The target was a PIN domain-containing protein from Cyanophyceae: MTVFAVVLDSCVLYPMYLRDTLLCAAEAGLYQPYWTEEILEGAFGNLIKDERITPQKADSLYKLVNKAFPEAMIPVTPKLIPCMDNHEGDRHVLAAALIAKAQVIVSDNLKHFPESSLNQFRVEAQSADTFLTFLWDLSPETMVDVLRTQVKGKKKPKLTILDLLDRLKEQTPTLVQRYQTFNQ

The starting nanobody, numbered sequentially along its chain, was: QVQLQESGGGLVQAGGSLRLSCAASGTRLGFVDTGWYRQAPGKEREFVAAITLEGSINYADSVKGRFTISRDNAKNTVYLQMNSLKPEDTAVYYCAVNAKRSSSWDDPDYWGQGTQVTVSS

Predicted complex (target, then binder):
Amino acid sequence: MTVFAVVLDSCVLYPMYLRDTLLCAAEAGLYQPYWTEEILEGAFGNLIKDERITPQKADSLYKLVNKAFPEAMIPVTPKLIPCMDNHEGDRHVLAAALIAKAQVIVSDNLKHFPESSLNQFRVEAQSADTFLTFLWDLSPETMVDVLRTQVKGKKKPKLTILDLLDRLKEQTPTLVQRYQTFNQ
Amino acid sequence: QVQLQESGGGLVQAGGSLRLSCAASGTRLGFVDTGWYRQAPGKEREFVAAITLEGSINYADSVKGRFTISRDNAKNTVYLQMNSLKPEDTAVYYCAVNAKRSSSWDDPDYWGQGTQVTVSS
Repeated sequence: MTVFAVVLDSCVLYPMYLRDTLLCAAEAGLYQPYWTEEILEGAFGNLIKDERITPQKADSLYKLVNKAFPEAMIPVTPKLIPCMDNHEGDRHVLAAALIAKAQVIVSDNLKHFPESSLNQFRVEAQSADTFLTFLWDLSPETMVDVLRTQVKGKKKPKLTILDLLDRLKEQTPTLVQRYQTFNQ
Repeated sequence: QVQLQESGGGLVQAGGSLRLSCAASGTRLGFVDTGWYRQAPGKEREFVAAITLEGSINYADSVKGRFTISRDNAKNTVYLQMNSLKPEDTAVYYCAVNAKRSSSWDDPDYWGQGTQVTVSS
């Protein structure tokens, strides 16, 4: 049994709605997510620094995502880092992809993962828009359910599907176009 | 609520060593910047050392080369290894956290209770 393994970089976990879309798609069984301690520290530490969440909420979010995906945390050995030749600050991400045997790294910092650094490992870097559009093309019905589930239960403020699409369109415009076309 | 608890203080002879620990709850230390301060009787609290969430380290000039700050994210603990201790290092040592990008080390966001270090001649 092969689970489609994917490493999620800090930059796609920082924006709340994009993070939620990616994690809801994983919970729906479309792929198996992986991350490192450094990935979560980069996302949630910067949310604290930018005053988007409190330290207490960041701690709760950390516990929640690890409880929801107990196999996602990859302990990257320091010995593997010097073997990577991509951007120095993101070598732990590529190393995690090797350990997890991931096929895709999802990041909006694609220049930090040049193809020449990834090809020998059979790993591809994709933007969040490219990756979510790929998942959509595999199962449009499942991705519709993912997006609609995200909006359910939101009360403060109440979230509509149109609100969610507006929040996603800057980072994932192709995914938004897919949804709008499919639901005509 | 963020809580910080220091330990490892005590009495030591000059030239000796101590290792202070600061255990955190209510946040992860990998998400925030953490520092050590000290306050001698009758003096103002002064900066000793800091480690950022990214791992950058700064020391006060008076402790460079003698003290080492480190962080163990798995144990959610920051350490201060104090070597070559001098009587002028005698103080209550505090752990503190800065979480905000605009935070000032003159007014950290969260403080521990402190641990006494006494260095005898």

All structures and effects described here came from computational prediction, not measurement, and real binding may differ.

The first mutant, p.Val32Ile in CDR1, was expected to leave affinity essentially unchanged. Valine had only grazed target Ile48, whereas the longer isoleucine packed against it, and binder Asp33 gained a salt bridge to target Lys49. These contacts brought no clear benefit, so the starting design remained the running best.

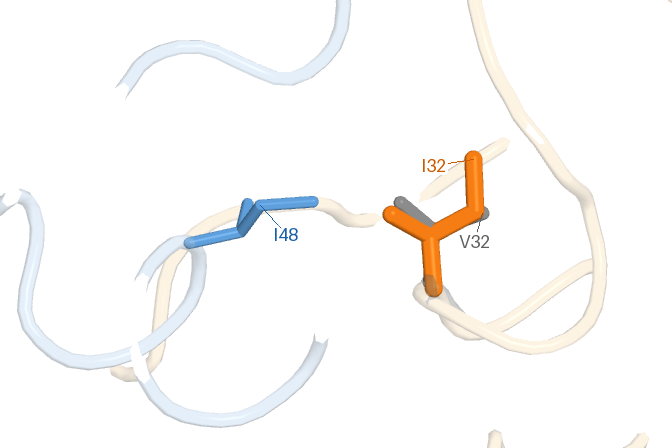
The p.Val32Ile mutation beside target Ile48, with the old side chain gray, the new one orange and the target's residues blue. The close-ups each come from a single predicted structure, whose polar contacts are dashed; the text goes by what most predictions agree on, which may be fewer bonds.

Combining p.Gly30Trp in CDR1 with p.Leu53Tyr in CDR2 was expected to reduce affinity sharply. Gly30 had lain near target Glu41, and Leu53 against target Gly45 and Lys49. The mutant could not be placed reliably, perhaps because one or both aromatic rings lacked room.

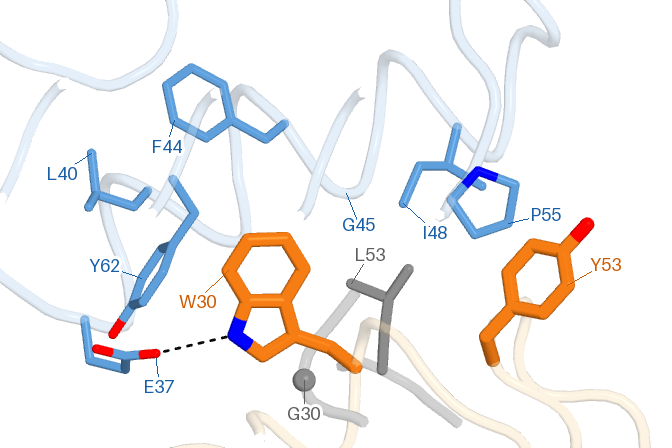
The p.Gly30Trp and p.Leu53Tyr mutations, with target residues including Phe44, Gly45 and Ile48.

A large loss of affinity was predicted for p.Arg28Trp in CDR1. Arginine had formed a salt bridge with target Glu37 and both hydrogen-bonded to and leaned on target Tyr62. No dependable binding pose emerged, suggesting that a rigid, neutral ring could not replace this flexible, charged side chain.

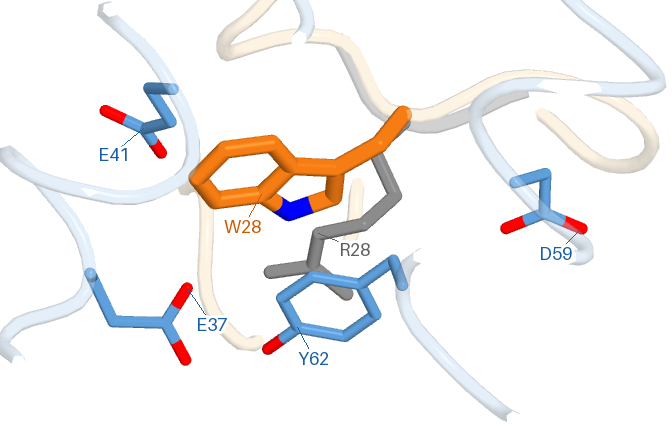
The p.Arg28Trp mutation laid onto the earlier pose, with target Glu37, Glu41, Asp59 and Tyr62.

Together, p.Leu53Ile in CDR2 and p.Tyr110Glu in CDR3 were expected to reduce affinity greatly. Leu53 had rested on target Gly45 and Lys49, while Tyr110 skimmed target Pro55 and Gln56. The mutant's placement was uncertain, and either branching nearer the backbone or the new negative charge could have been responsible.

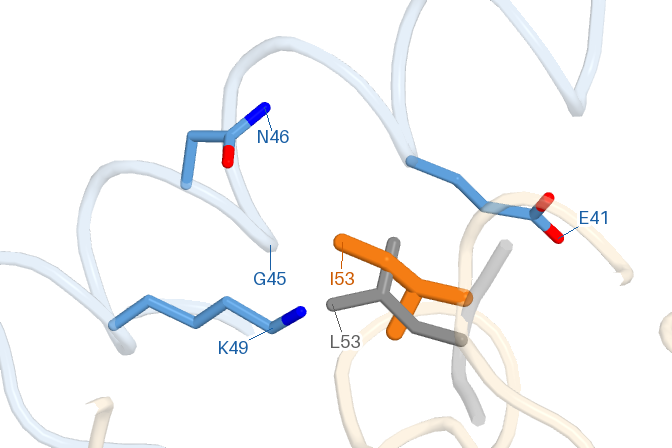
The p.Leu53Ile mutation with target Glu41, Gly45, Asn46 and Lys49.

On its own, p.Arg101Tyr in CDR3 was expected to reduce affinity severely. Arginine had made a salt bridge to target Asp50, along with packing and a backbone hydrogen bond to target Lys49, despite their like charges. Tyrosine could not supply that salt bridge, which may explain why no convincing complex formed.

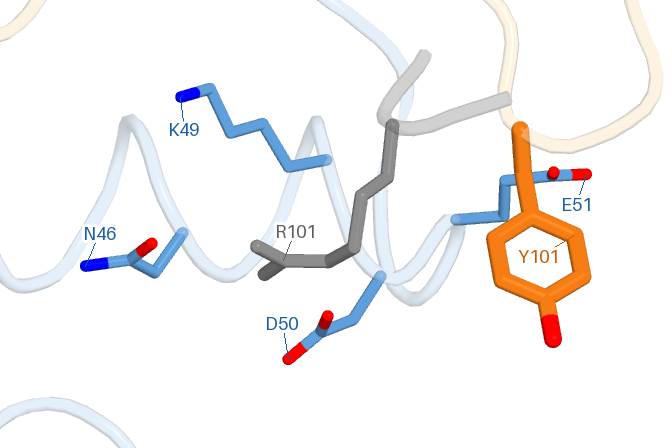
The p.Arg101Tyr mutation laid onto the earlier pose, with target Asn46, Lys49, Asp50 and Glu51.

The pairing of p.Gly26Asn in CDR1 and p.Asn58Lys in CDR2 was expected to enhance affinity, and became the running best. Position 26 still only brushed target Pro55, Gln56 and Asp59, and binder position 58 had no stable contact before or after. Binder Val2 lost its packing against target Gln56, and binder Arg28 its salt bridge to target Glu37, so the contacts did not explain the gain.

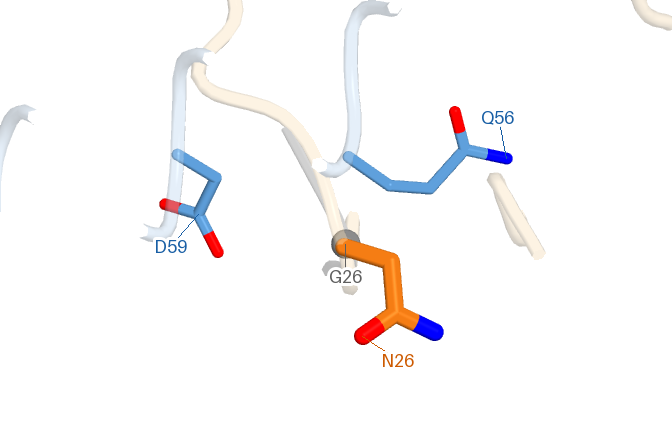
The p.Gly26Asn mutation with target Gln56 and Asp59.

On this new background, p.Gly30Ala in CDR1 with p.Arg101Lys in CDR3 was expected to reduce affinity. Alanine added packing against target Glu41. Lysine preserved the contacts with target Lys49 and Asp50 but lacked the hydrogen bond to target Asn46 that arginine made in the running best. Losing either that bond or glycine's backbone freedom might have mattered.

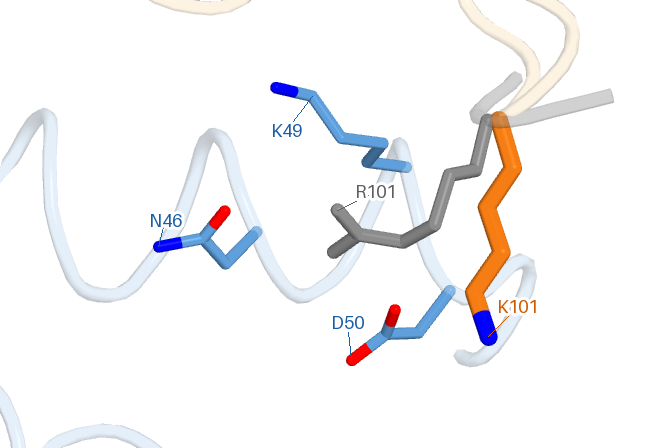
The p.Arg101Lys mutation with target Asn46, Lys49 and Asp50.

With p.Phe31Leu in CDR1 and p.Ala99Asn in CDR3, predicted affinity fell steeply. Phe31 had nestled among target Glu41, Phe44, Gly45, Ile48, Ala58 and Tyr62, while Ala99 just reached target Ile48, Lys49 and Pro55. No reliable pose remained. Leucine may have underfilled the ring's space, or polar asparagine may have suited its largely nonpolar surroundings poorly.

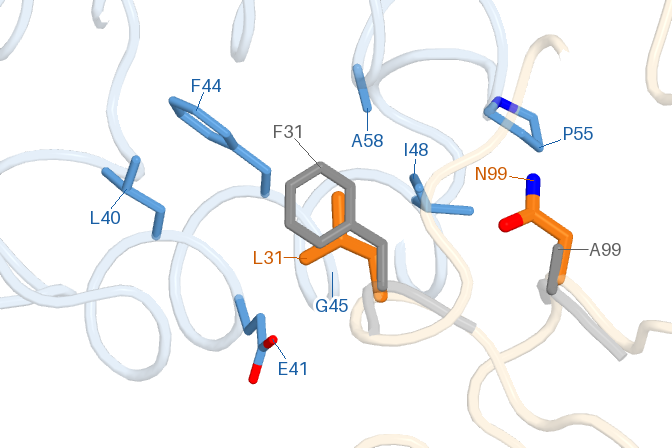
The p.Phe31Leu and p.Ala99Asn mutations laid onto the earlier pose, with target residues including Phe44, Ile48 and Pro55.

Introducing p.Gly30Arg in CDR1 and p.Ala99Leu in CDR3 was expected to reduce affinity substantially. Yet packing increased: Arg30 and binder Leu53 settled against target Glu41, and Leu99 against target Ile48 and Pro55. The contacts did not account for the loss, a reminder that touching more of the target need not improve a design.

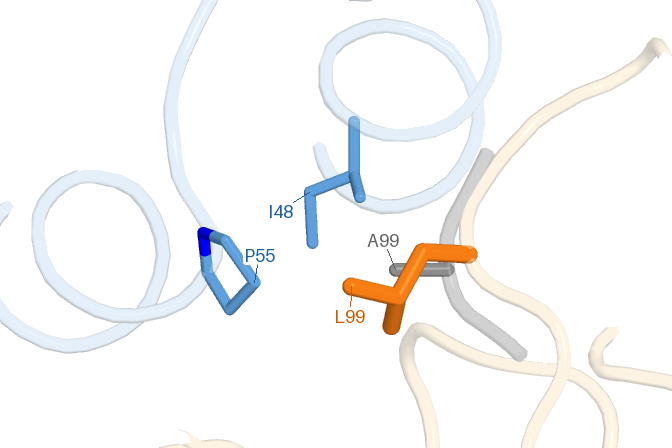
The p.Ala99Leu mutation with target Ile48 and Pro55.

For p.Asp33Asn in CDR1 with p.Ser102Met in CDR3, the expectation was greatly reduced affinity. The original residues had made only glancing contact with target Lys49 and Glu51, respectively, yet the mutant had no trustworthy pose. Removing a negative charge near the lysine was one possible cause, and methionine's bulk another.

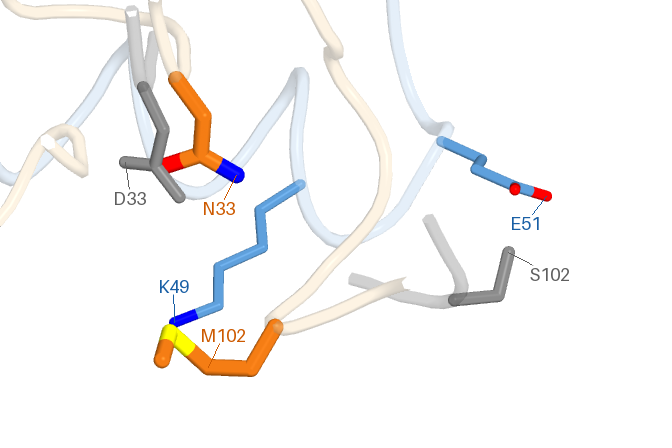
The p.Asp33Asn and p.Ser102Met mutations with target Lys49 and Glu51.

A mutant carrying p.Asp33Gln in CDR1 and p.Arg101Tyr in CDR3 was expected to reduce affinity drastically. It removed both the charge near target Lys49 and the arginine that had engaged target Asn46 and Asp50, and its placement was unresolved. Because p.Arg101Tyr had been damaging alone, it may have sufficed here.

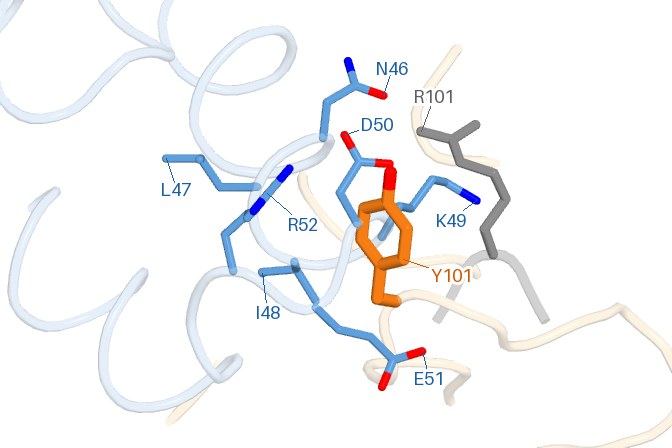
The p.Arg101Tyr mutation laid onto the earlier pose, with target residues Asn46 through Arg52.

Within CDR1, the reversion p.Asn26Gly plus p.Gly30Ser was expected to reduce affinity. Position 26 kept its faint contacts. Serine packed against and hydrogen-bonded to target Glu41, but binder framework residue Asn73 lost its own hydrogen bond to that glutamate. One bond thus replaced another, and the effect of this exchange could not be separated from the reversion.

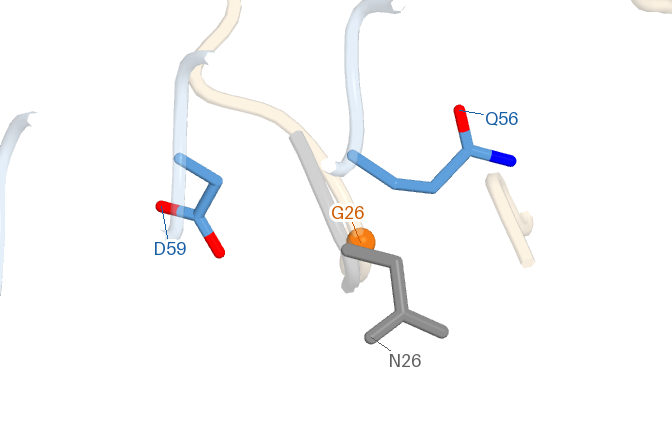
The p.Asn26Gly mutation with target Gln56 and Asp59.

The adjacent CDR3 mutations p.Asn98Leu and p.Ala99Leu were expected to enhance affinity, and both joined the running best. Position 98 had no lasting target contact in either form. Leu99 packed against target Ile48 and Pro55, which alanine had scarcely reached, and binder Leu53 gained contact with target Glu41. Covering that hydrophobic patch plausibly helped, but p.Ala99Leu had fared badly alongside p.Gly30Arg, so the accompanying mutation evidently mattered.

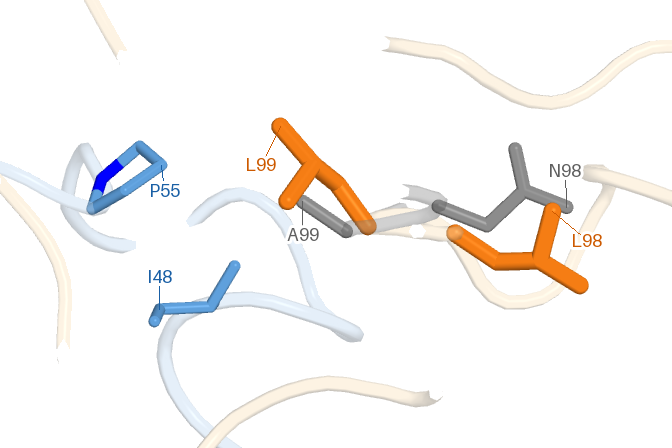
The p.Asn98Leu and p.Ala99Leu mutations with target Ile48 and Pro55.

Next, p.Asn26Trp and p.Phe31Ser in CDR1 were expected to reduce affinity sharply. In the running best, Asn26 had packed against target Gln56 and shared a backbone hydrogen bond with it, while Phe31 filled the site around target Phe44 and Ile48. The mutant lacked a credible pose. Small, polar serine probably left that site unfilled, though tryptophan could also have interfered.

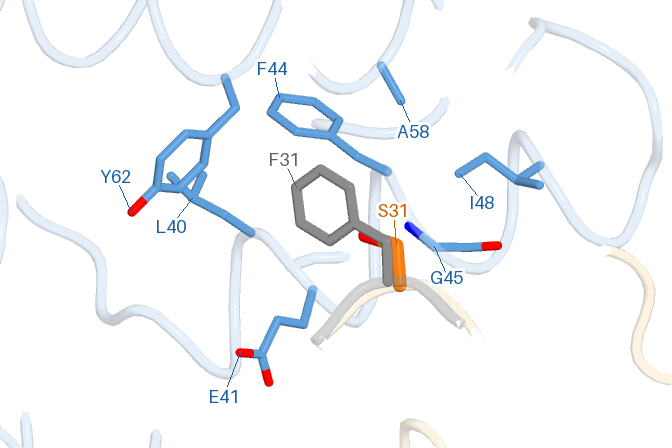
The p.Phe31Ser mutation laid onto the earlier pose, with target residues including Phe44, Ile48 and Tyr62.

The CDR1 pair p.Thr27Arg and p.Phe31Tyr brought a large drop in expected affinity. Thr27 had rested on target Pro55, and Phe31 on the surface around target Phe44. Although an aromatic ring was retained, the binding pose became uncertain. Tyrosine's hydroxyl may have been hard to bury, or arginine too large beside the proline.

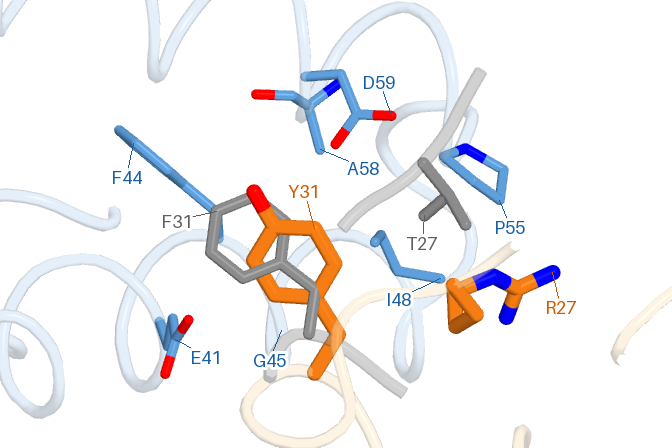
The p.Thr27Arg and p.Phe31Tyr mutations, with target residues including Phe44, Pro55 and Asp59.

By itself, p.Val32Tyr in CDR1 was expected to enhance affinity, and it entered the running best. Where valine had hardly met target Ile48, tyrosine packed against both Ile48 and Pro55. Binder Arg28 gained a salt bridge to target Glu41, while binder Leu53 lost its packing there. Isoleucine had reached only Ile48, so spanning both residues may have made the difference, although the backgrounds differed.

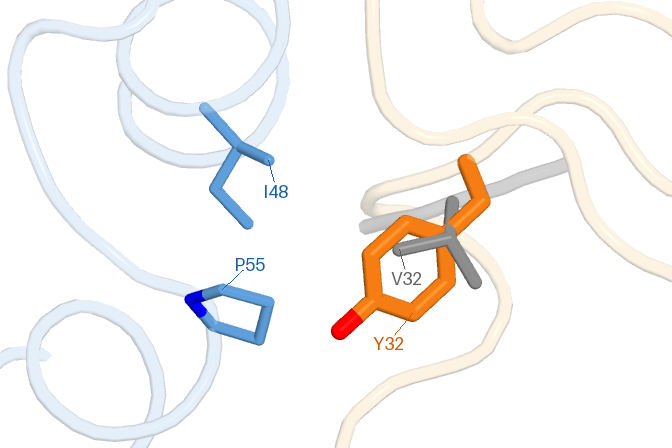
The p.Val32Tyr mutation with target Ile48 and Pro55.

The overall best design carried p.Gly26Asn, p.Val32Tyr, p.Asn58Lys, p.Asn98Leu and p.Ala99Leu, which together were expected to enhance affinity greatly over the start. Its sequence was: QVQLQESGGGLVQAGGSLRLSCAASNTRLGFYDTGWYRQAPGKEREFVAAITLEGSIKYADSVKGRFTISRDNAKNTVYLQMNSLKPEDTAVYYCAVLLKRSSSWDDPDYWGQGTQVTVSS

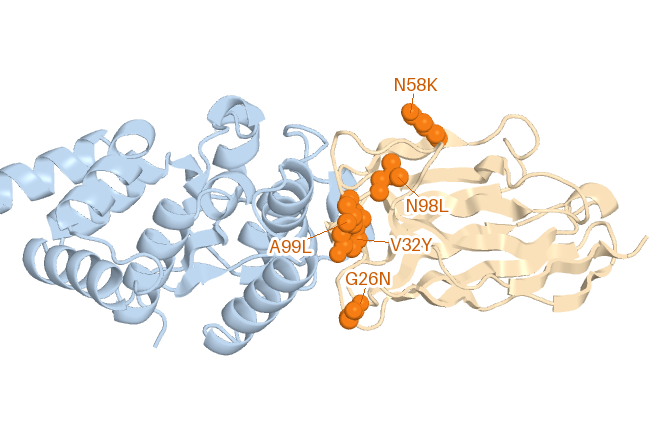
The whole final complex, with the target pale blue, the binder pale orange and side chains differing from the start as orange spheres.

Overall, the predictions favored hydrophobic coverage of the target's helices. Binder Phe31 occupied the site formed by target Glu41, Phe44, Gly45, Ile48 and Ala58. An aromatic Tyr32 spanned target Ile48 and Pro55, Leu99 added packing on that proline, and Leu53 covered target Gly45 and Lys49. Binder Asn26, Lys58, Leu98 and Leu99 arrived in pairs, so their individual worth stayed unknown.

Around this patch, the predictions favored complementary charges: binder Arg28 for target Glu37 and Glu41, binder Asp33 and Glu54 for target Lys49, binder Lys100 for target Glu51, and binder Arg101 for target Asp50. Hydrogen bonds from binder Asn73 to target Glu41, and from Arg101 to target Asn46 and Lys49, completed the network.

The clearest changes to avoid were aromatic replacements of binder Arg28 or Arg101. Every mutant that replaced binder Gly30, Phe31, Asp33 or Leu53 also lost predicted affinity, which argued for keeping them, although each of those mutants carried a second mutation.